Our target was a bacterial Knr4/Smi1-like domain-containing protein, with this sequence: MSQRPKAVLLFQRRREFDDGAIMEMKIWQVPEPVPPTNHGFKYSLFYGSGGERLIGYDNERGKGDHKHLSDGEVPYVFTTIERSIADFLDDVSFARGES

We started from this antibody Fv, its heavy and light chains numbered sequentially and prefixed H: and L:, leaving target residues unprefixed: VH: EVQLVESGGGLVQPGGSLRLSCAASGFTLLGSLMNWVRQAPGKGLEWVGEIENLAGRTTTHYAESVKGRFTISRDDSKNSLYLQMNSLKTEDTAVYYCARIFYFVLELSTEDEYKGPWGQGTTVTVSS VL: DIVMTQTPLSLSVTPGQPASISCKSSQSLKDIFNVDELNWVLQKPGQSPQRLIYEYSNDQSGVPDRFSGSGSGTDFTLKISRVEAEDVGVYYCMQEYNDITFGQGTKLEIK

Modelled complex:
Amino acid sequence: MSQRPKAVLLFQRRREFDDGAIMEMKIWQVPEPVPPTNHGFKYSLFYGSGGERLIGYDNERGKGDHKHLSDGEVPYVFTTIERSIADFLDDVSFARGES
Amino acid sequence: EVQLVESGGGLVQPGGSLRLSCAASGFTLLGSLMNWVRQAPGKGLEWVGEIENLAGRTTTHYAESVKGRFTISRDDSKNSLYLQMNSLKTEDTAVYYCARIFYFVLELSTEDEYKGPWGQGTTVTVSS
Amino acid sequence: DIVMTQTPLSLSVTPGQPASISCKSSQSLKDIFNVDELNWVLQKPGQSPQRLIYEYSNDQSGVPDRFSGSGSGTDFTLKISRVEAEDVGVYYCMQEYNDITFGQGTKLEIK
């Protein structure tokens, strides 16, 4: 049996809004940093509608910490899980006109 | 030890109001996803609604059967959750439980830390 | 709203024999991460409901290893490899994909 440390799901939340938009968030604690980052988390925070991603925060696929907005993707400065959730929710609220 | 204790149940007439309380100990309600679930006599479980505080935001969500009549709130200073029930109907007769759904799951955590407790329940009877 | 349908609604089992409970959702419970948002809850006689199975890595969780969950998408199964007297109660499947809904419950009894 393998003794390799495994990723642990730390946070999971899914919500479907009345207009059919979807928000899905997952955060994992990983045994090794996801290159090129040096922190111990893997995450994907998603907001979208009609099968299209409108806002995304992730550190997958070798791109480091970044976020996706309607006009492209930009680097994101990761500090804490809680800050990343707050930043993402701010972007969702703004996109929904709920700020 | 993580514990939830419901109170405030009783007998009420149709159209009446009642407020249920849920006292939490062993963990802080702040940052938790809390739920009310009910069970009518001889029936299964029915979700009533949720209150979530996430990143400084408080949101609530309700089952269609209670939307507009029930309100979930919390008082962080008392580490307590509330269910305000208005315009009660006979079909609201049930045992009401509060329950925690974990946001965070840690493989290295003990069962008690990420296994959300359910309270013992409080009985609401709506009858003429 | 997502409807959860359990079968059977009642199950009477000889101690030591296996049991199987089916749960079907009205739509897929698979999220964009390919994870099924389905859990099981047990309510023992005279007690409050309690979460039964969370993940296989919870060997120390107080859930015996004779319990296992399987399935994907819309069809899910809870299996008990060897039923014991302490397993008596009502078993609910619970979806967390959109809000929360429960199946009708399956009452497990020893015959």
């Amino acid at each position: 049996m393998s003794q390799r440390p495994k990723a642990v799901l730390l946070f999971q939340r899914r919500r479907e809004f009345d207009d059919g938009a979807i928000m899905e968030m997952k955060i994992w604690q990983v045994p090794e940093p996801v290159p090129p980052t040096n922190h111990g988390f893997k995450y994907s925070l998603f907001y979208g509608s009609g099968g299209e991603r409108l806002i995304g925060y992730d550190n997958e696929r070798g791109k480091g910490d970044h976020k996706h907005l309607s006009d492209g993707e930009v680097p994101y400065v990761f500090t804490t899980i809680e800050r990343s959730i707050a930043d993402f929710l701010d972007d969702v609220s703004f996109a929904r006109g709920e700020s | 030890e993580v514990q939830l204790v419901e109170s405030g149940g009783g007998l009420v007439q149709p159209g009446g109001s009642l407020r249920l309380s849920c006292a939490a100990s062993g963990f802080t309600l702040l940052g938790s996803l809390m739920n009310w679930v009910r069970q009518a006599p001889g029936k299964g479980l029915e979700w009533v609604g949720e209150i979530e505080n996430l990143a400084g935001r408080t949101t609530t969500h309700y089952a269609e059967s209670v939307k507009g009549r029930f309100t979930i709130s919390r008082d962080d200073s008392k580490n307590s959750l509330y269910l305000q029930m208005n315009s009660l109907k006979t079909e609201d007769t049930a045992v009401y439980y509060c329950a925690r759904i974990f946001y965070f799951v840690l493989e290295l955590s003990t069962e008690d830390e990420y296994k959300g407790p359910w309270g013992q329940g409080t009985t609401v009877t709506v009858s003429s | 709203d997502i409807v959860m349908t359990q079968t059977p609604l009642s199950l009477s089992v000889t101690p030591g024999q296996p049991a199987s409970i089916s749960c079907k959702s009205s739509q897929s419970l698979k999220d964009i991460f390919n994870v099924d948002e389905l859990n099981w809850v047990l309510q023992k006689p005279g007690q409050s409901p309690q979460r039964l199975i969370y993940e296989y890595s919870n060997d120390q969780s107080g859930v015996p290893d004779r319990f296992s969950g399987s399935g994907s998408g819309t069809d899910f199964t809870l299996k008990i490899s060897r039923v014991e007297a302490e397993d008596v109660g009502v078993y609910y499947c619970m979806q967390e994909y959109n809000d929360i809904t429960f199946g009708q419950g399956t009452k497990l009894e020893i015959k």

Every structure and binding outcome here was computed, not measured.

The first variant combined L:Tyr56 to Trp with L:Tyr97 to Pro, and the binder was expected to bind less tightly. L:Tyr56 had no consistent contact, but L:Tyr97 had rested against the target's Arg14, hydrogen bonding to it through both side chain and backbone. Proline lacks a hydroxyl and a backbone NH, which may have mattered, though the variant could not be placed reliably.

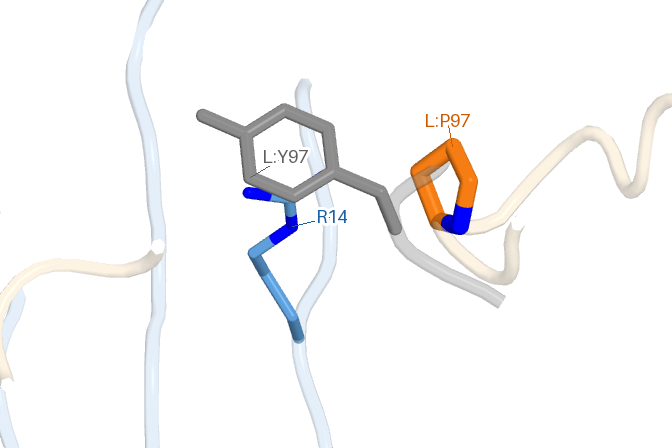
Here is L:Tyr97 to Pro beside target Arg14, with the old side chain gray, the new one orange and the target blue. In every panel, a dashed line is a polar contact in that particular model; the text counts only contacts that most of the models share.

Next came H:Arg57 to Asn and H:Glu107 to Ile, which the model said weakened the interface. The arginine had lain along Leu89 on a target helix and formed a salt bridge with Asp90, while the glutamate only grazed Val8. A short, neutral asparagine could not keep that bridge, but with no trustworthy new structure, the cause remained uncertain.

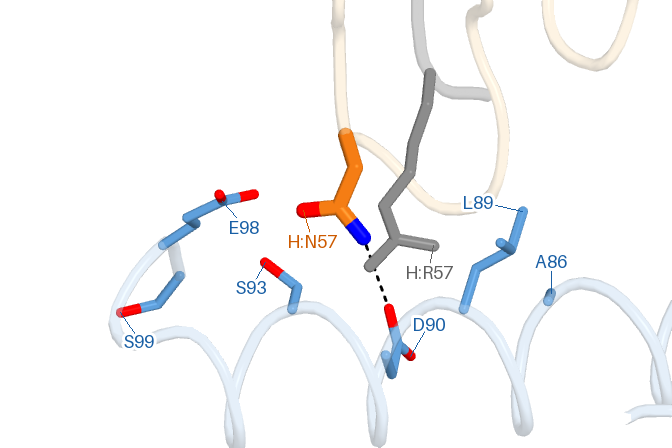
H:Arg57 to Asn is shown with target Ala86, Leu89, Asp90 and Ser93.

For the variant with H:Tyr103 to Gln and H:Glu107 to Gly, predicted binding was about the same. In the third heavy-chain loop, the tyrosine's packing against Phe11 gave way to a faint touch on Leu10. Meanwhile the binder shifted, the glycine made a backbone hydrogen bond to Glu82, and L:Tyr56 met Leu9. Gains perhaps offset losses, and the starting sequence remained the working design.

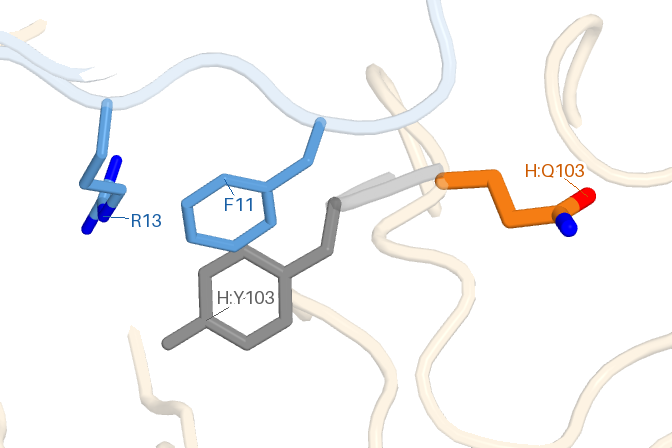
Here we see H:Tyr103 to Gln near target Phe11 and Arg13.

With L:Ile32 to Arg and L:Val35 to Asp, predicted affinity came out ahead. In the first light-chain loop, arginine preserved the backbone hydrogen bond to Glu24 and the packing against Glu24 and Phe46. Aspartate turned a simple contact with Lys26, on a target strand, into a salt bridge. Elsewhere, H:Leu106 reached Ile81 and L:Phe33 reached Trp28. Better charge matching was a plausible reason, and both replacements entered the working design.

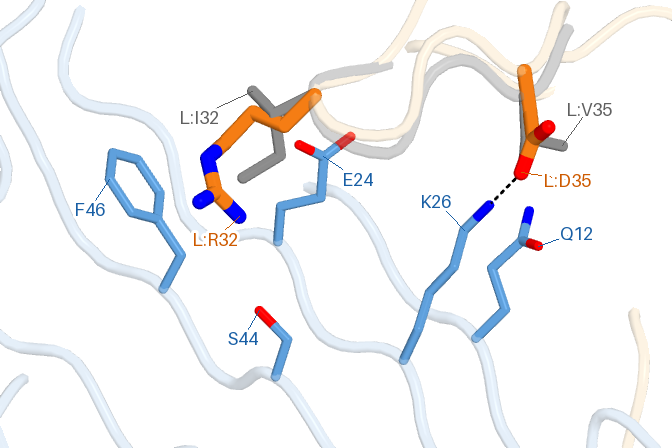
L:Ile32 to Arg and L:Val35 to Asp appear with target Glu24, Lys26 and Phe46.

Changing H:Ala55 to Ile and L:Arg32 to Ile reduced predicted affinity. The heavy-chain isoleucine added Glu82 and Ile85 to alanine's contact with Ala86. The light-chain isoleucine kept arginine's contacts, although L:Phe33 lost Trp28. So touching more of the helix was not enough, and either replacement could have been responsible.

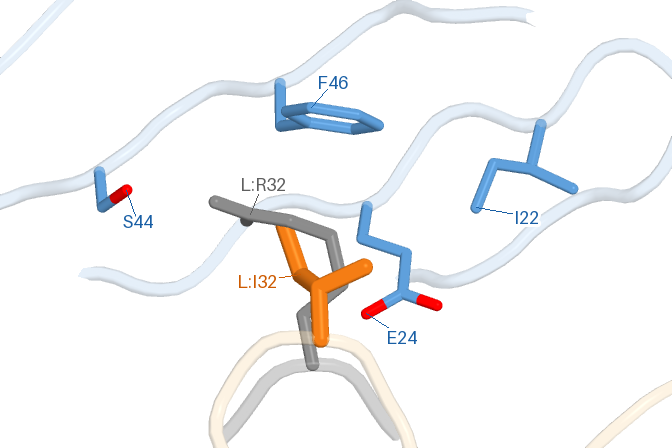
This is L:Arg32 to Ile among target Ile22, Glu24, Ser44 and Phe46.

With H:Leu106 to Arg and L:Glu37 to Asp, the binder was expected to hold less tightly. Leucine had packed against Ile81, whereas arginine merely brushed Phe41 and Glu82. Aspartate kept the salt bridge to Lys26 but lost the hydrogen bond to Gln12, perhaps for lack of reach. The binder also moved, bringing H:Phe102 onto Gln12 and taking H:Leu54 off Phe11.

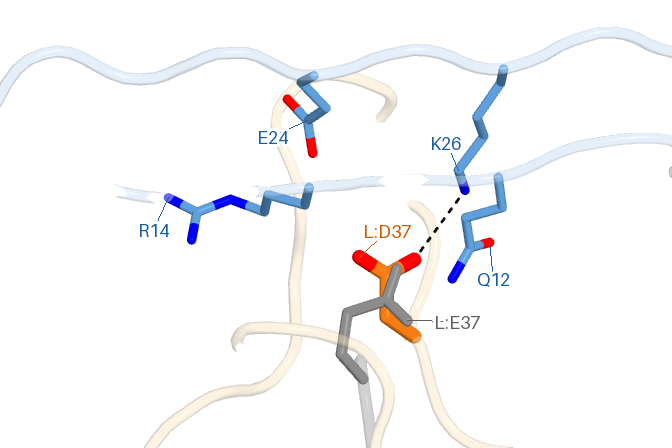
L:Glu37 to Asp is drawn with target Gln12, Arg14, Glu24 and Lys26.

For H:Leu33 to Tyr with L:Tyr97 to Gln, the model indicated a far weaker interface. The new tyrosine settled against Arg13, which leucine had only skimmed. Glutamine still lay against Arg14, but the hydrogen bonds were gone. That again suggested L:Tyr97 supplied more than bulk, though the heavy-chain ring may have had its own cost.

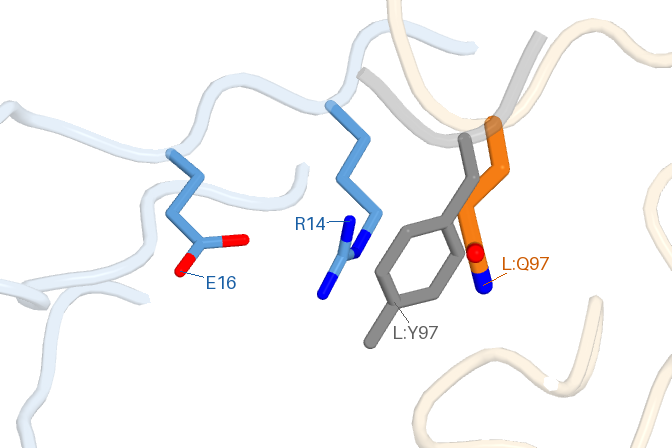
Here is L:Tyr97 to Gln beside target Arg14 and Glu16.

The variant carrying H:Glu50 to Tyr and H:Val105 to Glu was predicted to bind much like the working design, and was not kept. Tyrosine gave up the salt bridge to Arg13, and H:His61 came off Arg15. Valine had lightly touched Leu9 and Leu10, and glutamate grazed only Leu10. The contacts did not explain why these losses cost so little.

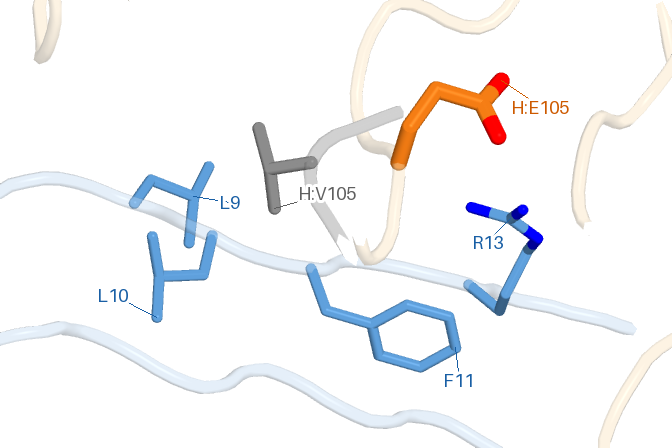
H:Val105 to Glu appears alongside target Leu9, Leu10, Phe11 and Arg13.

With H:Glu52 to Gln and L:Asp35 to Tyr, computed affinity fell behind the working design. Glutamine traded packing and a salt bridge with Arg13 for contact with Phe11. Tyrosine leaned on Lys26 and Trp28 but could not pair with the lysine's charge. L:Glu37 gained packing against Gln12 and L:Asn58 against Val8, while H:Leu106 left Ile81. The added packing apparently did not repay the lost charge pairs.

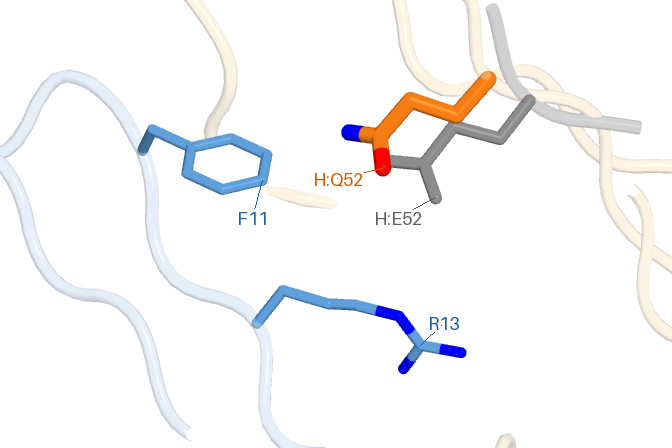
This view shows H:Glu52 to Gln with target Phe11 and Arg13.

The replacements H:Arg57 to Gln and L:Arg32 to Ala greatly reduced predicted affinity. These arginines had served separate patches, Leu89 and Asp90 for the heavy chain, Glu24 and Phe46 for the light. Removing charge from one and most of the side chain from the other may have loosened both, but no dependable structure emerged to confirm it.

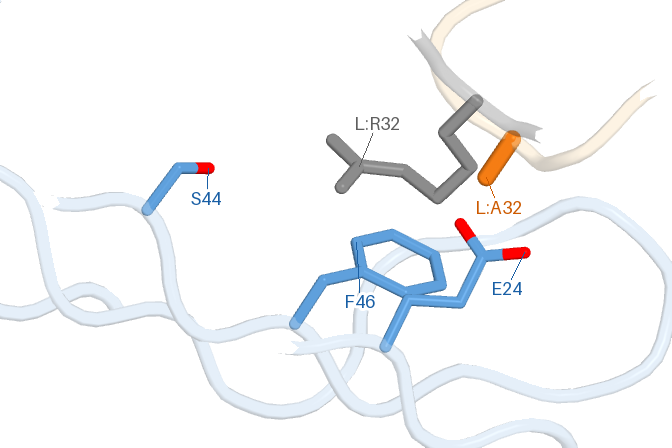
L:Arg32 to Ala is shown near target Glu24, Ser44 and Phe46.

With H:Leu54 to Ile and L:Lys30 to Val, looser binding was expected. Leucine had spanned a hydrophobic patch, from Phe11 on a strand to Ile85 and Leu89 on the helix. Isoleucine, which branches closer to the backbone, missed Leu89, and H:Glu52 stopped packing against Arg13. The light-chain position made no lasting contact either way, so shape at H:54 seemed the likelier cause.

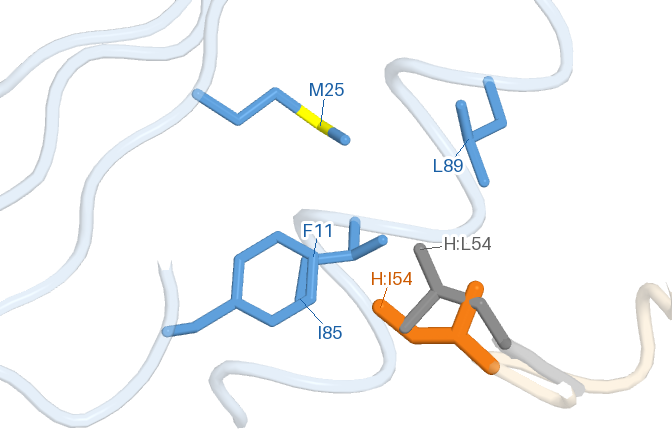
Here H:Leu54 to Ile sits among target Phe11, Met25, Ile85 and Leu89.

The model said that H:Leu54 to Val with H:Val105 to Phe weakened the interface. The smaller valine retained only Ile85. Phenylalanine turned a marginal contact into packing against Phe11, Ile81 and Glu82, while H:His61 lost Arg15. This fitted the idea that leucine's reach mattered, although the new ring's effect could not be separated.

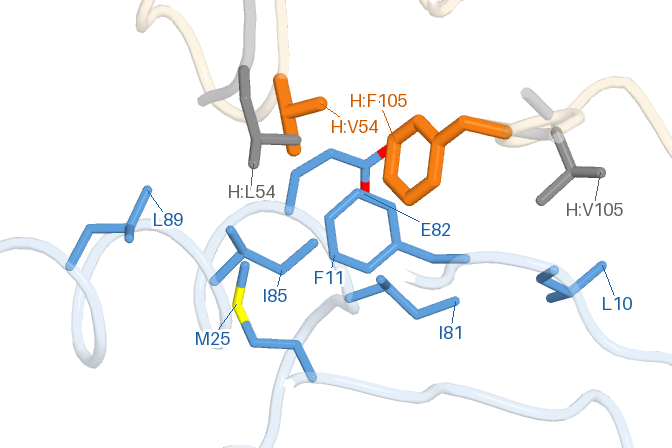
H:Val105 to Phe and H:Leu54 to Val appear with target Phe11, Ile81, Glu82, Ile85 and Leu89.

For the variant with H:Gly31 to Asn and L:Glu96 to Ile, predicted binding improved. Neither original residue had steadily engaged the target. Now asparagine's amide hydrogen bonded to Glu82, and isoleucine just reached Gln12. H:Leu106 lost Ile81, but H:Arg57 gained a hydrogen bond to Ser93, and main-chain hydrogen bonds joined H:Tyr103 to Gln12 and, as in the starting design, H:Phe104 to Leu10. Some benefit may therefore have come indirectly, from better seating along that strand. Both replacements joined the working design.

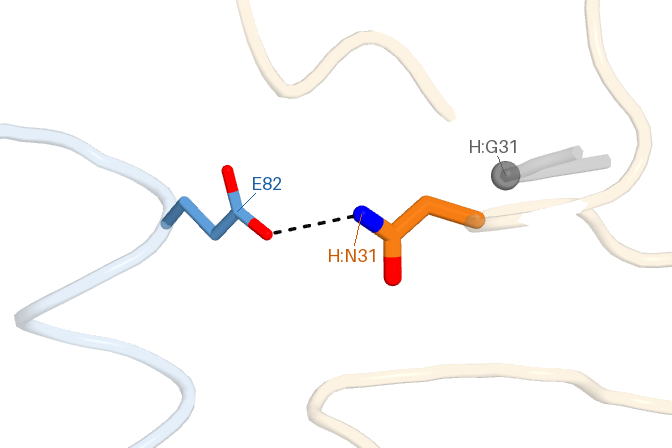
This is H:Gly31 to Asn beside target Glu82.

With H:Leu33 to Phe and L:Ser57 to Asp, modelled affinity trailed the new working design. Leucine by now packed against Arg13, and phenylalanine added Phe11, while the light-chain position stayed unengaged. Other contacts appeared, including a salt bridge from L:Arg32 to Glu24, but H:Tyr103 left Leu9, and both it and H:Phe104 lost their main-chain bonds. A ring at H:33 may have disturbed the neighboring loop.

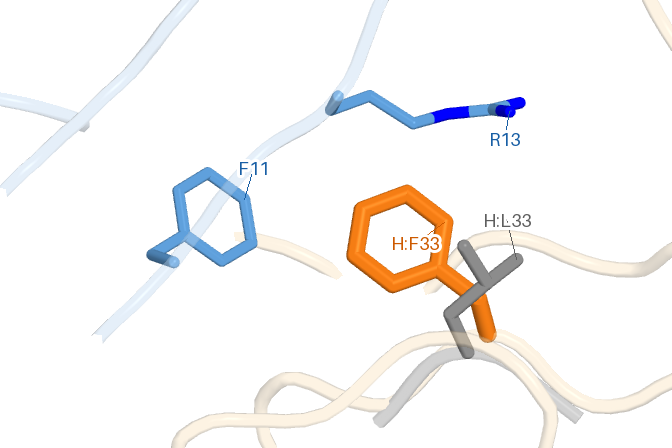
H:Leu33 to Phe is drawn with target Phe11 and Arg13.

Changing H:Phe104 to Glu and L:Tyr97 to Asp sharply lowered predicted affinity. The glutamate exchanged Phe11 packing and the main-chain bond to Leu10 for a salt bridge with Arg13. H:Tyr103 gained a backbone hydrogen bond to that arginine, but H:Glu50 lost its bridge, and H:Leu108 left Leu10 and Gln29. Aspartate hardly reached Arg14. Even near arginines, acids seemed poor substitutes for these rings.

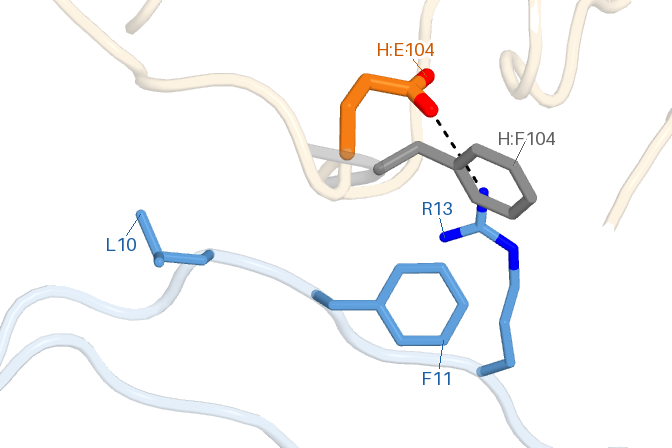
Here is H:Phe104 to Glu with target Leu10, Phe11 and Arg13.

With L:Asn58 to Tyr and L:Asp59 to Arg, the binder was expected to bind about as tightly. These positions in the second light-chain loop had no stable target contact before or after, which probably explained the tolerance, although nearby L:Tyr56 slipped off Leu9. The working design stayed unchanged.

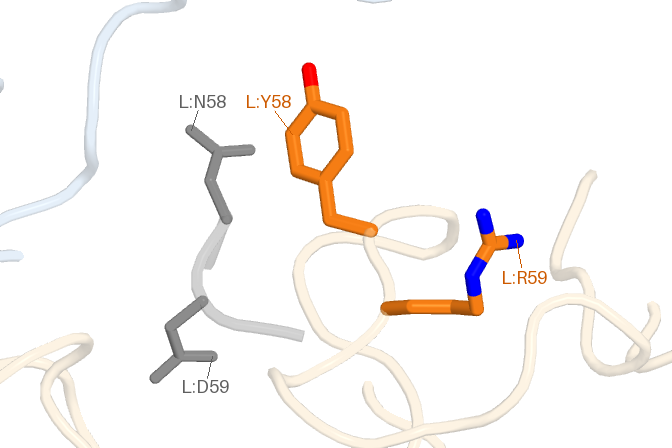
L:Asn58 to Tyr and L:Asp59 to Arg are shown with the old binder overlaid on the new pose and no target residue near enough to draw.

For H:Leu106 to Val with H:Leu108 to Phe, the model indicated a weaker interface. H:Leu106 had by then nestled against Phe11, Glu82 and Ile85, and valine held none of them. Phenylalanine kept Leu10 and Gln29 but lost Phe41. The binder shifted, gaining light-chain polar contacts with Glu24 and Glu16 while losing main-chain bonds from H:Tyr103 to Gln12 and H:Val105 to Leu10. Together, the leucines probably helped keep this loop seated.

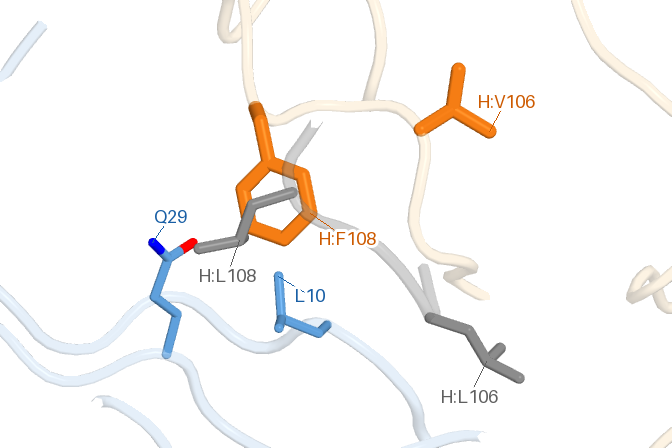
H:Leu108 to Phe and H:Leu106 to Val appear with target Leu10 and Gln29, the old binder overlaid on the new pose.

So the best design overall carried L:Ile32 to Arg, L:Val35 to Asp, H:Gly31 to Asn and L:Glu96 to Ile. It was predicted to bind far better than the start, with a confidently modelled interface, and this was its sequence: VH: EVQLVESGGGLVQPGGSLRLSCAASGFTLLNSLMNWVRQAPGKGLEWVGEIENLAGRTTTHYAESVKGRFTISRDDSKNSLYLQMNSLKTEDTAVYYCARIFYFVLELSTEDEYKGPWGQGTTVTVSS VL: DIVMTQTPLSLSVTPGQPASISCKSSQSLKDRFNDDELNWVLQKPGQSPQRLIYEYSNDQSGVPDRFSGSGSGTDFTLKISRVEAEDVGVYYCMQIYNDITFGQGTKLEIK

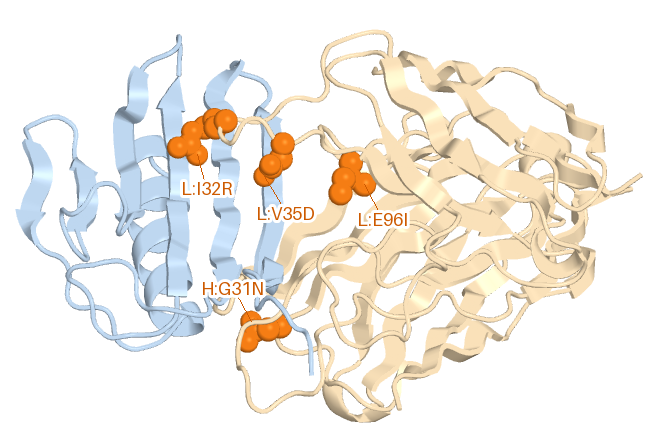
The whole final complex is shown with the target pale blue, the binder pale orange and side chains changed from the start as orange spheres.

What, then, did this target want? Replacements always came in pairs, so preferences at single positions remained inferences. The predictions favored a third heavy-chain loop paired backbone to backbone with Leu10 and Gln12, supported by a ring at H:104 and leucines at H:106 and H:108. Along the helix, they favored leucine at H:54 spanning Phe11, Ile85 and Leu89, arginine at H:57 for Asp90, and a hydrogen-bonding amide at H:31 for Glu82.

Across the charged strands, they favored acids at H:52 for Arg13 and at L:35 and L:37 for Lys26, with glutamate's length at L:37. Arginine suited L:32, near Glu24 and Phe46, and tyrosine suited L:97, against Arg14.

They disfavored rings at H:33, shortening or rebranching the contacting leucines, and giving up L:Tyr97 or those charged partners, although the salt bridge from H:Glu50 appeared dispensable. Extra packing alone was a poor guide, since several variants gained it and were still predicted to bind less tightly.